A phenylalanine, flanked by other aromatic rings on a helix, lies at the center of the site considered here. The target is a bacterial serine/threonine protein kinase, possibly just one domain of it, and the binder is a 68-residue miniprotein with three helices. All structures and effects on binding come from computational prediction, not from laboratory measurement.

Target: MAETPWRPSEGWEAISRPPANLEEMAHESQLKFELRFYAAILQRYPDYVDVLRLMSQLLTQVGRYPEALEVDLRLVRLRPQDAVAHYNLACTYARLHKTDSAIRALRRAIELGYRDYRYIKQDRDLDSIRDDPRYRELMQQLESGNV

Starting binder: SDDEDKMLLVYLKEFVKRYMEHHGIKEDDEIEKLKKEVMEKYYEGDSPNMLKLMLKLIKILIRKSAEN

The predicted pose of the binder on its target:
């Protein structure tokens, strides 16, 4: 409230900070800090798809799959025609051992144009569903070009 | 609001510092240009473009970390 009005010559280094916020940030792990940053953006812009993608990728990398699922579901609702969003949702469902949901999401991704057969076969995120007959049917269709 | 944008910039400044240190990313002209553009939009009160540039800076840092 007592801050001087901004002047154009005061760039990046001039941004003042609340001391408590930066002290708390300095003691956080890198992962926790990155997630808080993305959450801060999403609190103001809840449907900012690019940030949702970054948050999902980070949560998946660190194995926080229930949280990644919540983000992946929002992404599919916001971009229902995005084949990659459905593929990532399938991967997260598979990591959670939700086989029926993983197969449905994978089928939807393939229907929307996700055709990278070799990547799908090698993606360790899908290991829990590889023996399911529905997965094998989808892979056979992709390999033959019939999807 | 201006207070919300300022808070996001505080977070962004710390994110950039920690991300560059953690991944061994060195300052270069591309990063400096984006920092300046973010600040320009902040001081213009152009929150949508400020956020777009913030994301562009984040994405470029992620790309550079993968090149290391």
């Amino acid at each position: 409230m007592a801050e001087t009005p901004w002047r154009p010559s005061e760039g990046w280094e001039a941004i003042s900070r609340p001391p408590a916020n930066l002290e708390e940030m300095a003691h956080e792990s890198q992962l926790k800090f990155e997630l808080r940053f993305y959450a801060a953006i999403l609190q103001r812009y809840p449907d900012y798809v690019d940030v949702l993608r970054l948050m999902s990728q980070l949560l998946t990398q660190v194995g926080r799959y229930p949280e990644a699922l919540e983000v992946d579901l929002r992404l599919v609702r916001l971009r229902p025609q995005d084949a990659v969003a459905h593929y990532n949702l399938a991967c997260t469902y598979a990591r959670l051992h939700k086989t029926d949901s993983a197969i449905r999401a994978l089928r939807r991704a393939i229907e929307l144009g996700y055709r990278d057969y070799r990547y799908i076969k090698q993606d360790r995120d899908l290991d829990s569903i590889r023996d399911d007959p529905r997965y094998r049917e989808l892979m056979q269709q992709l390999e033959s070009g019939n999807v | 609001s201006d207070d919300e944008d300022k808070m996001l910039l505080v977070y962004l400044k710390e994110f950039v510092k920690r991300y560059m240190e953690h991944h061994g990313i060195k300052e270069d002209d591309e990063i400096e240009k984006l920092k300046k553009e973010v600040m320009e939009k902040y001081y213009e009160g152009d929150s949508p473009n400020m956020l777009k540039l913030m994301l562009k800076l984040i994405k470029i840092l992620i790309r550079k970390s993968a090149e290391n």

The binder's first helix runs across the target's Phe33 and Phe37, with its acidic beginning against Arg44. Its second helix meets the target's Trp6 and Trp12, and its third reaches Phe37, Tyr45, Tyr48 and Asp50. Mutations always refer to the binder. Each variant is compared with the parent, the best design up to that point.

The first variant is Leu12→Met/Ile62→Val. Leu12 packs against the target's Trp12 and Phe37, while Ile62 only grazes its Tyr38 and Leu54. Taken as a pair, the mutations appear to disfavor binding in the model. Met12 keeps Phe37 but loses Trp12, the binder shifts, and its Val16 also leaves Trp12. Flexible methionine may brace these rings less well, although Val62 could contribute.

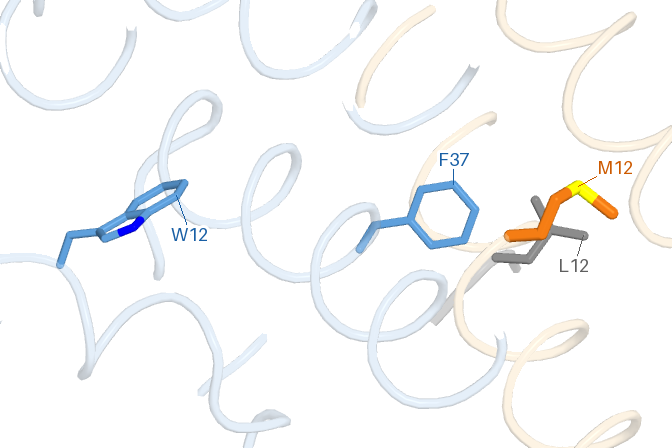
Leu12→Met beside target Trp12 and Phe37, with the old side chain gray, the new one orange and target residues blue. These views use one predicted model apiece and draw its polar contacts as dashes; the discussion ignores those that don't recur across predictions.

In Lys6→Ala/Glu14→Arg, the lysine brushes the target's Ser16, and the glutamate lies against its Leu22, Met25 and Phe33. The variant is predicted to bind more weakly. Arg14 loses Met25, and the binder's Met54 loses Phe37. Since Lys6 contributes little contact, the longer, oppositely charged residue at 14 is the likelier cause.

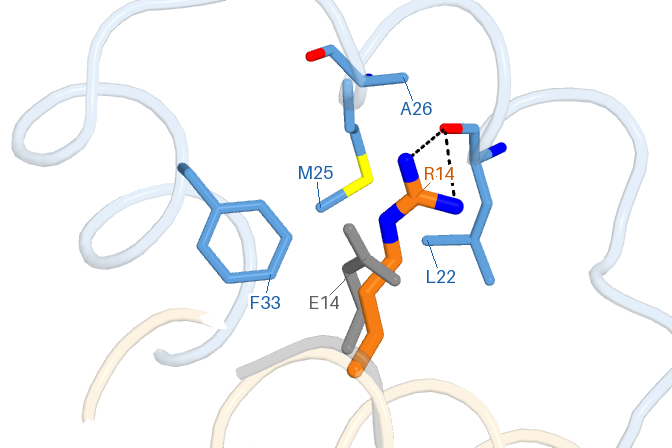
Glu14→Arg with target Leu22, Met25, Ala26 and Phe33.

Tyr11→Leu removes a ring that touches the target's Met25, Phe37 and Ala40 and hydrogen-bonds to its Arg36. Predicted affinity stays near the parent's. Leu11 retains only Phe37, suggesting that the tyrosine's other interactions add little.

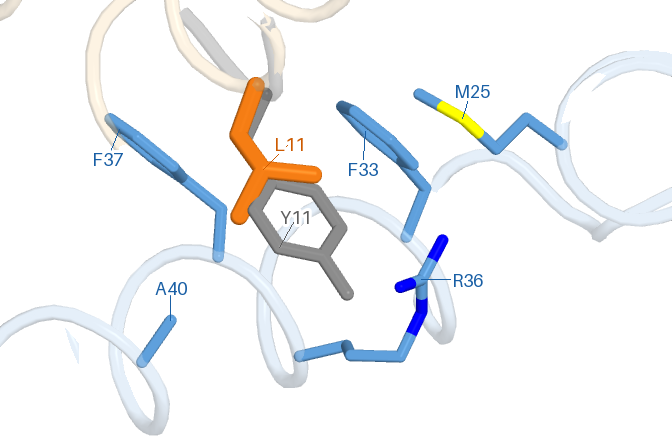
Tyr11→Leu with target Met25, Phe33, Arg36, Phe37 and Ala40.

Val10→Asn alters a residue resting on the target's Arg17. Modelled binding stays level. Asn10 finds no stable partner, so nonpolar contact at this edge seems dispensable.

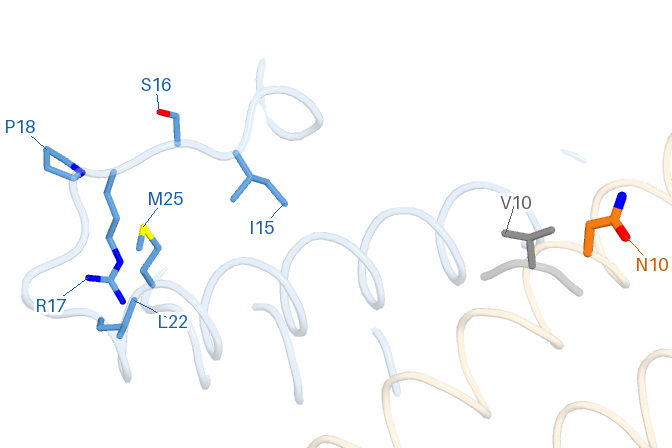
Val10→Asn near target Ile15, Ser16, Arg17 and Pro18.

Ile58→Val shortens a third-helix side chain that contacts the target's Phe37. The binder's predicted hold tightens, and this variant becomes the parent. Val58 still meets Phe37, and no contact is gained to explain the result. One methylene group fewer may let the helix settle more comfortably.

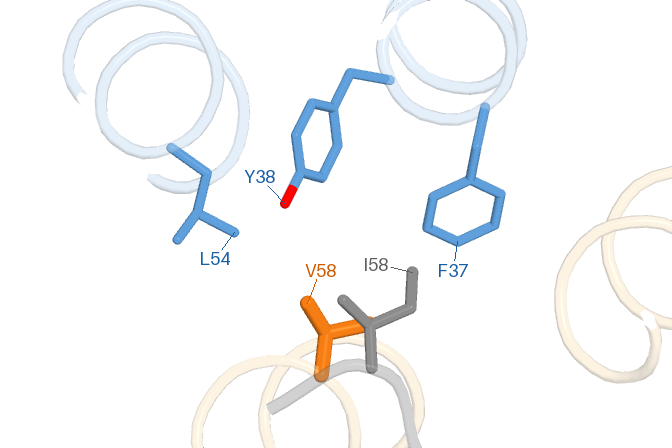
Ile58→Val with target Phe37, Tyr38 and Leu54.

Leu12→Lys/Phe15→Ile changes two neighbors of the target's Phe37; Phe15 also touches its Phe33 and Glu34. The computed effect on binding is strongly unfavorable. No reliable bound arrangement emerges, so new contacts cannot be assigned. Burying a charge and removing a ring could each disrupt this nonpolar center.

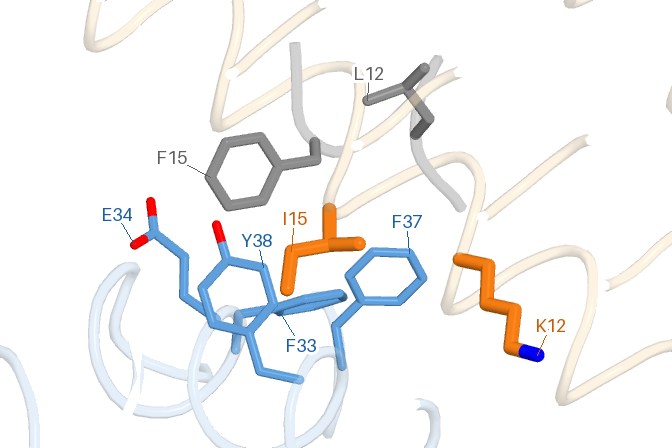
Phe15→Ile and Leu12→Lys with target Phe33, Glu34, Phe37 and Tyr38.

In Glu14→Phe/Val58→Arg, the original residues lie against the target's Phe33 and Phe37, respectively. Together, the mutations appear to disfavor binding sharply in the model. Phe14 adds the target's Pro18 and Ala26, and Arg58 hydrogen-bonds to its Tyr38. However, the binder's Phe15 loses Phe37, and its Tyr19 and His22 lose their partners. The added bulk probably buys new contacts by displacing established ones.

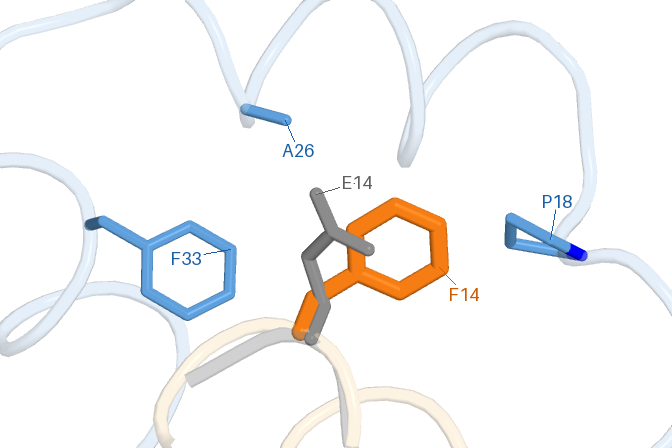
Glu14→Phe with target Pro18, Ala26 and Phe33, the old binder overlaid on the new pose.

Glu4→Ala/Phe15→Leu replaces a salt-bridge partner of the target's Arg44 and the ring among its Phe33, Glu34 and Phe37. The calculation predicts much weaker binding. Ala4 touches Arg44 without pairing with its charge. Leu15 keeps the same neighbors but presumably fills the space less fully. Either change could be responsible.

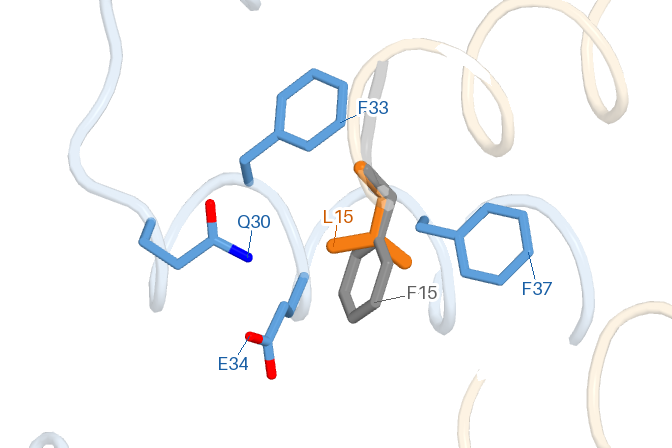
Phe15→Leu with target Gln30, Phe33, Glu34 and Phe37, the old binder overlaid on the new pose.

His22→Trp/Val58→Asp alters residues touching the target's Gln30 and Phe37, respectively. Predicted affinity falls far below the parent's, and the model cannot place the binder with confidence. A carboxylate stripped of water beside Phe37 would be costly, though the bulky tryptophan may also interfere.

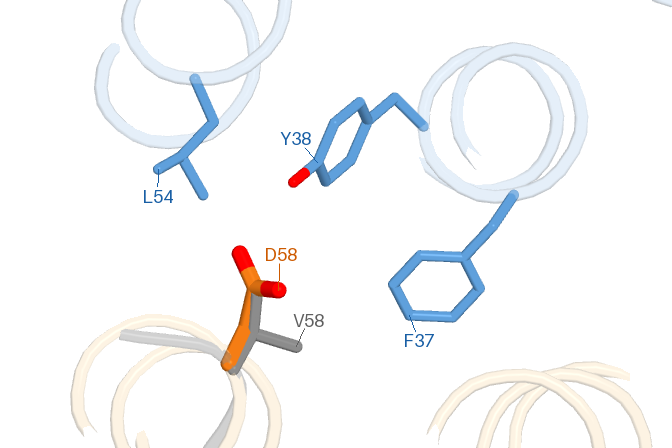
Val58→Asp with target Phe37, Tyr38 and Leu54, the variant overlaid on the parent's pose.

Leu12→Phe enlarges a side chain seated against the target's Phe37. Computed binding holds steady. Phe12 keeps that contact while the binder's Val58 loses it, so a ring seems to be accommodated without net benefit.

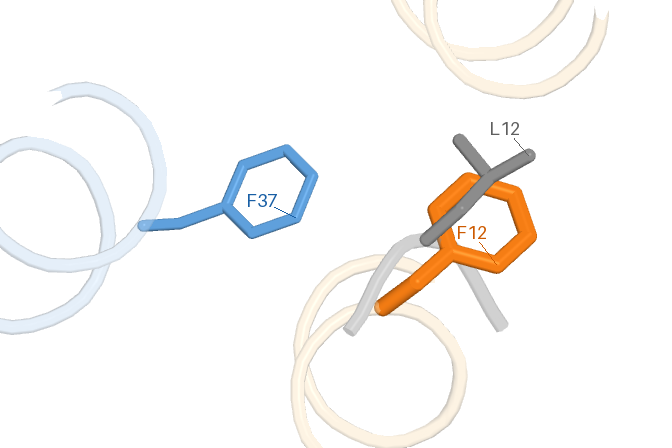
Leu12→Phe beside target Phe37.

Next comes Tyr11→Leu/Leu51→Val. In this parent, Tyr11 touches the target's Phe37 and Ala40, and Leu51 its Ile41, Tyr45 and Tyr48. The modelled grip becomes tighter, and both mutations are carried forward. Leu11 contacts Phe33 and Phe37, the new valine keeps both tyrosines, and the binder's Phe15 gains the target's Tyr38. Smaller residues may permit closer seating. Tyr11→Leu alone was neutral in the earlier background, which points to the valine or the combination.

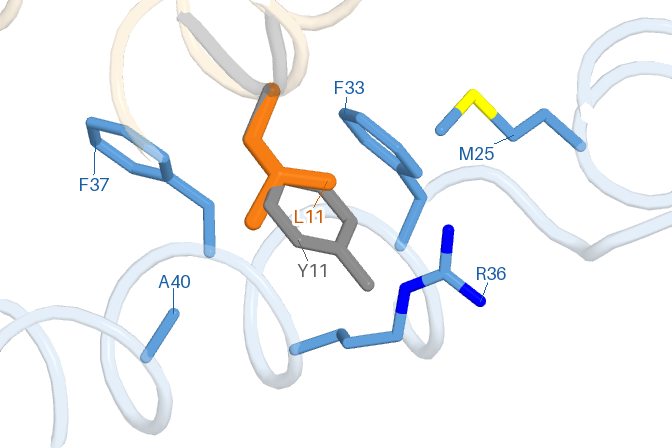
Tyr11→Leu with target Met25, Phe33, Arg36, Phe37 and Ala40, the old binder overlaid on the new pose.

In Tyr19→Phe/Lys59→Leu, the tyrosine rests on the target's Glu34, and the lysine forms a salt bridge with its Asp50. The predicted effect on binding is unfavorable. Phe19 still meets Glu34, whereas Leu59 moves to the target's Leu54. Nonpolar contact may not repay the lost charge pair, although the missing hydroxyl could also matter.

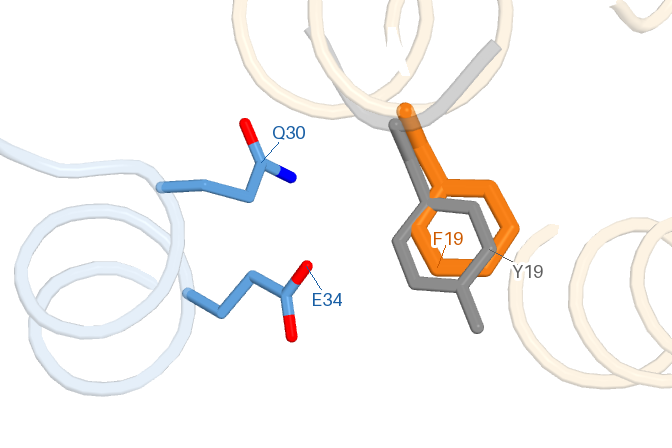
Tyr19→Phe with target Gln30 and Glu34.

Lys35→Leu/Leu55→Val changes a lysine lying on the target's Trp12 and a leucine against its Tyr48 and Val51. In the model, the pair appears neutral for binding. Leu35 has no lasting contact and Val55 keeps only Tyr48, implying that the lost contacts are secondary.

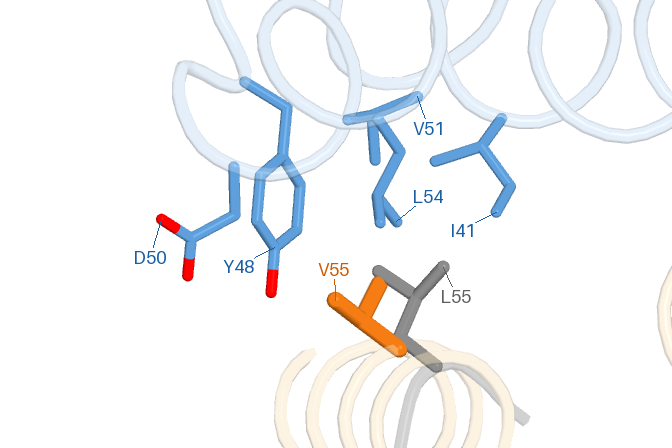
Leu55→Val with target Ile41, Tyr48, Asp50, Val51 and Leu54.

In Leu11→Asn/Pro48→Lys, the leucine touches the target's Phe33 and Phe37, and the proline skims its Tyr45. Binding is predicted to remain essentially unchanged. Asn11 keeps Phe37, and Lys48 stays peripheral. Position 11 seems to tolerate polarity, perhaps because it is partly exposed.

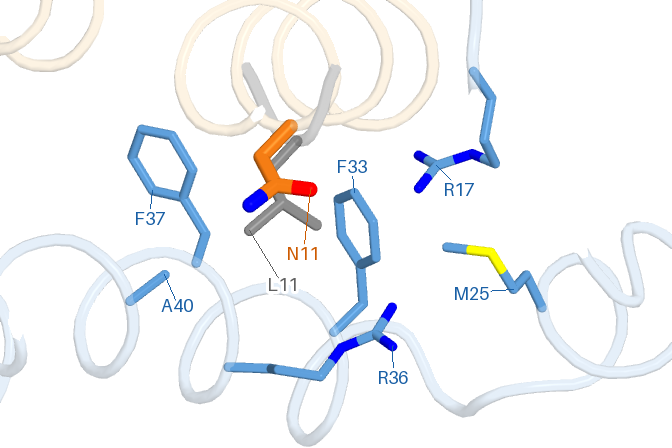
Leu11→Asn with target Met25, Phe33, Arg36 and Phe37.

Glu4→Asn/Val58→Leu replaces the glutamate paired with the target's Arg44 and a valine that now only grazes its Phe37, Tyr38 and Leu54. Expected affinity is greatly diminished relative to the parent. Asn4 forms no salt bridge, and Leu58 presses on Phe37 and Tyr38 while the binder's Phe15 loses Tyr38. Crowding, lost charge or both may be responsible.

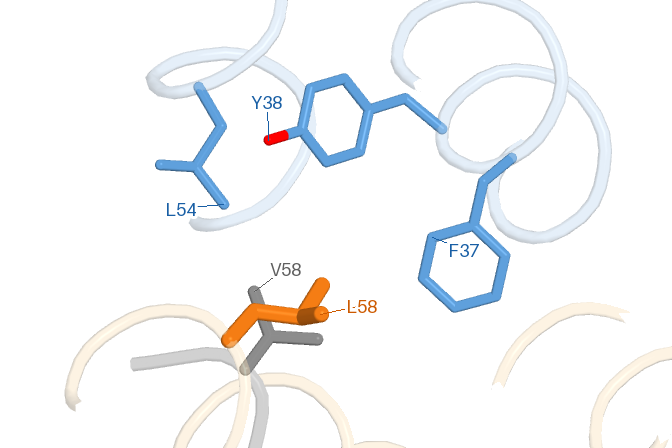
Val58→Leu with target Phe37, Tyr38 and Leu54.

Met39→Ile/Tyr43→Glu alters the second helix, where Met39 touches the target's Trp6, Gly11, Trp12 and Ile15, and Tyr43 its Trp6. Predicted binding neither rises nor drops appreciably. Ile39 keeps only Trp6, and Glu43 shifts to the target's Pro8. The binder's Leu9 and Tyr42 gain contact with Trp6, possibly compensating.

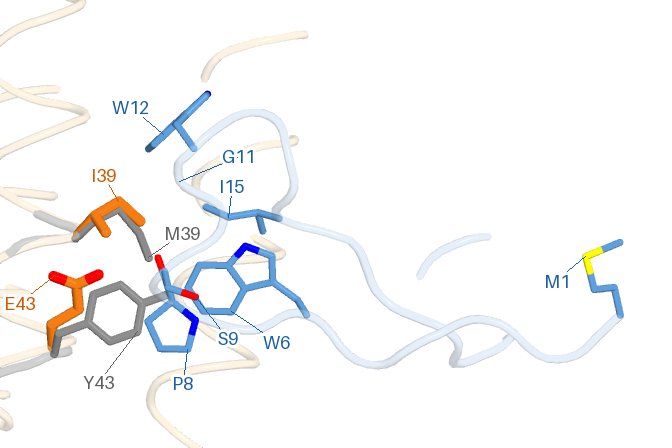
Met39→Ile and Tyr43→Glu with target Trp6, Pro8, Gly11, Trp12 and Ile15.

The best design is therefore Tyr11→Leu/Leu51→Val/Ile58→Val. It is predicted to bind far better than the starting binder, with a confidently modelled interface.

Final binder: SDDEDKMLLVLLKEFVKRYMEHHGIKEDDEIEKLKKEVMEKYYEGDSPNMVKLMLKLVKILIRKSAEN

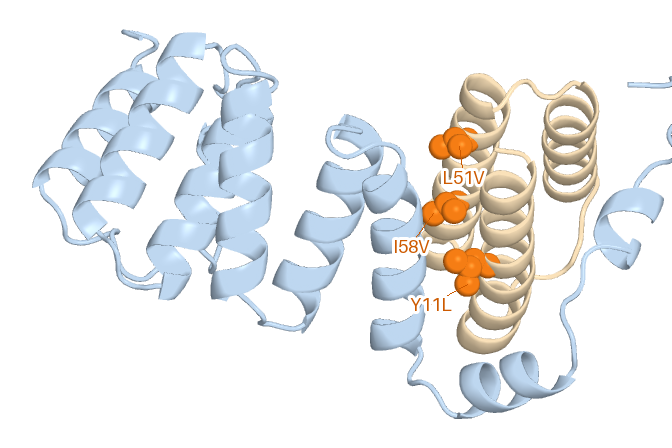
The final complex, with the target pale blue, the binder pale orange and side chains that differ from the start as orange spheres.

For this target, the predictions favor a closely fitted nonpolar center around its Phe33, Phe37 and Tyr38. In the binder, that means phenylalanine at 15, leucine or phenylalanine at 12, and compact valine at 58, with leucine at 11 and valine at 51 favored as a pair. They also favor keeping the binder's Glu4 opposite the target's Arg44 and its Lys59 opposite Asp50. Binder positions 10, 11, 35, 39, 43, 48 and 55 appear more forgiving.

The changes to avoid are charge at binder positions 12 or 58, extra bulk at 14 or 58, loss of the ring at 15, and removal of those salt bridges, although each was tested only alongside another mutation. In these models, an added contact is of little use if it unseats the residues around the target's Phe37.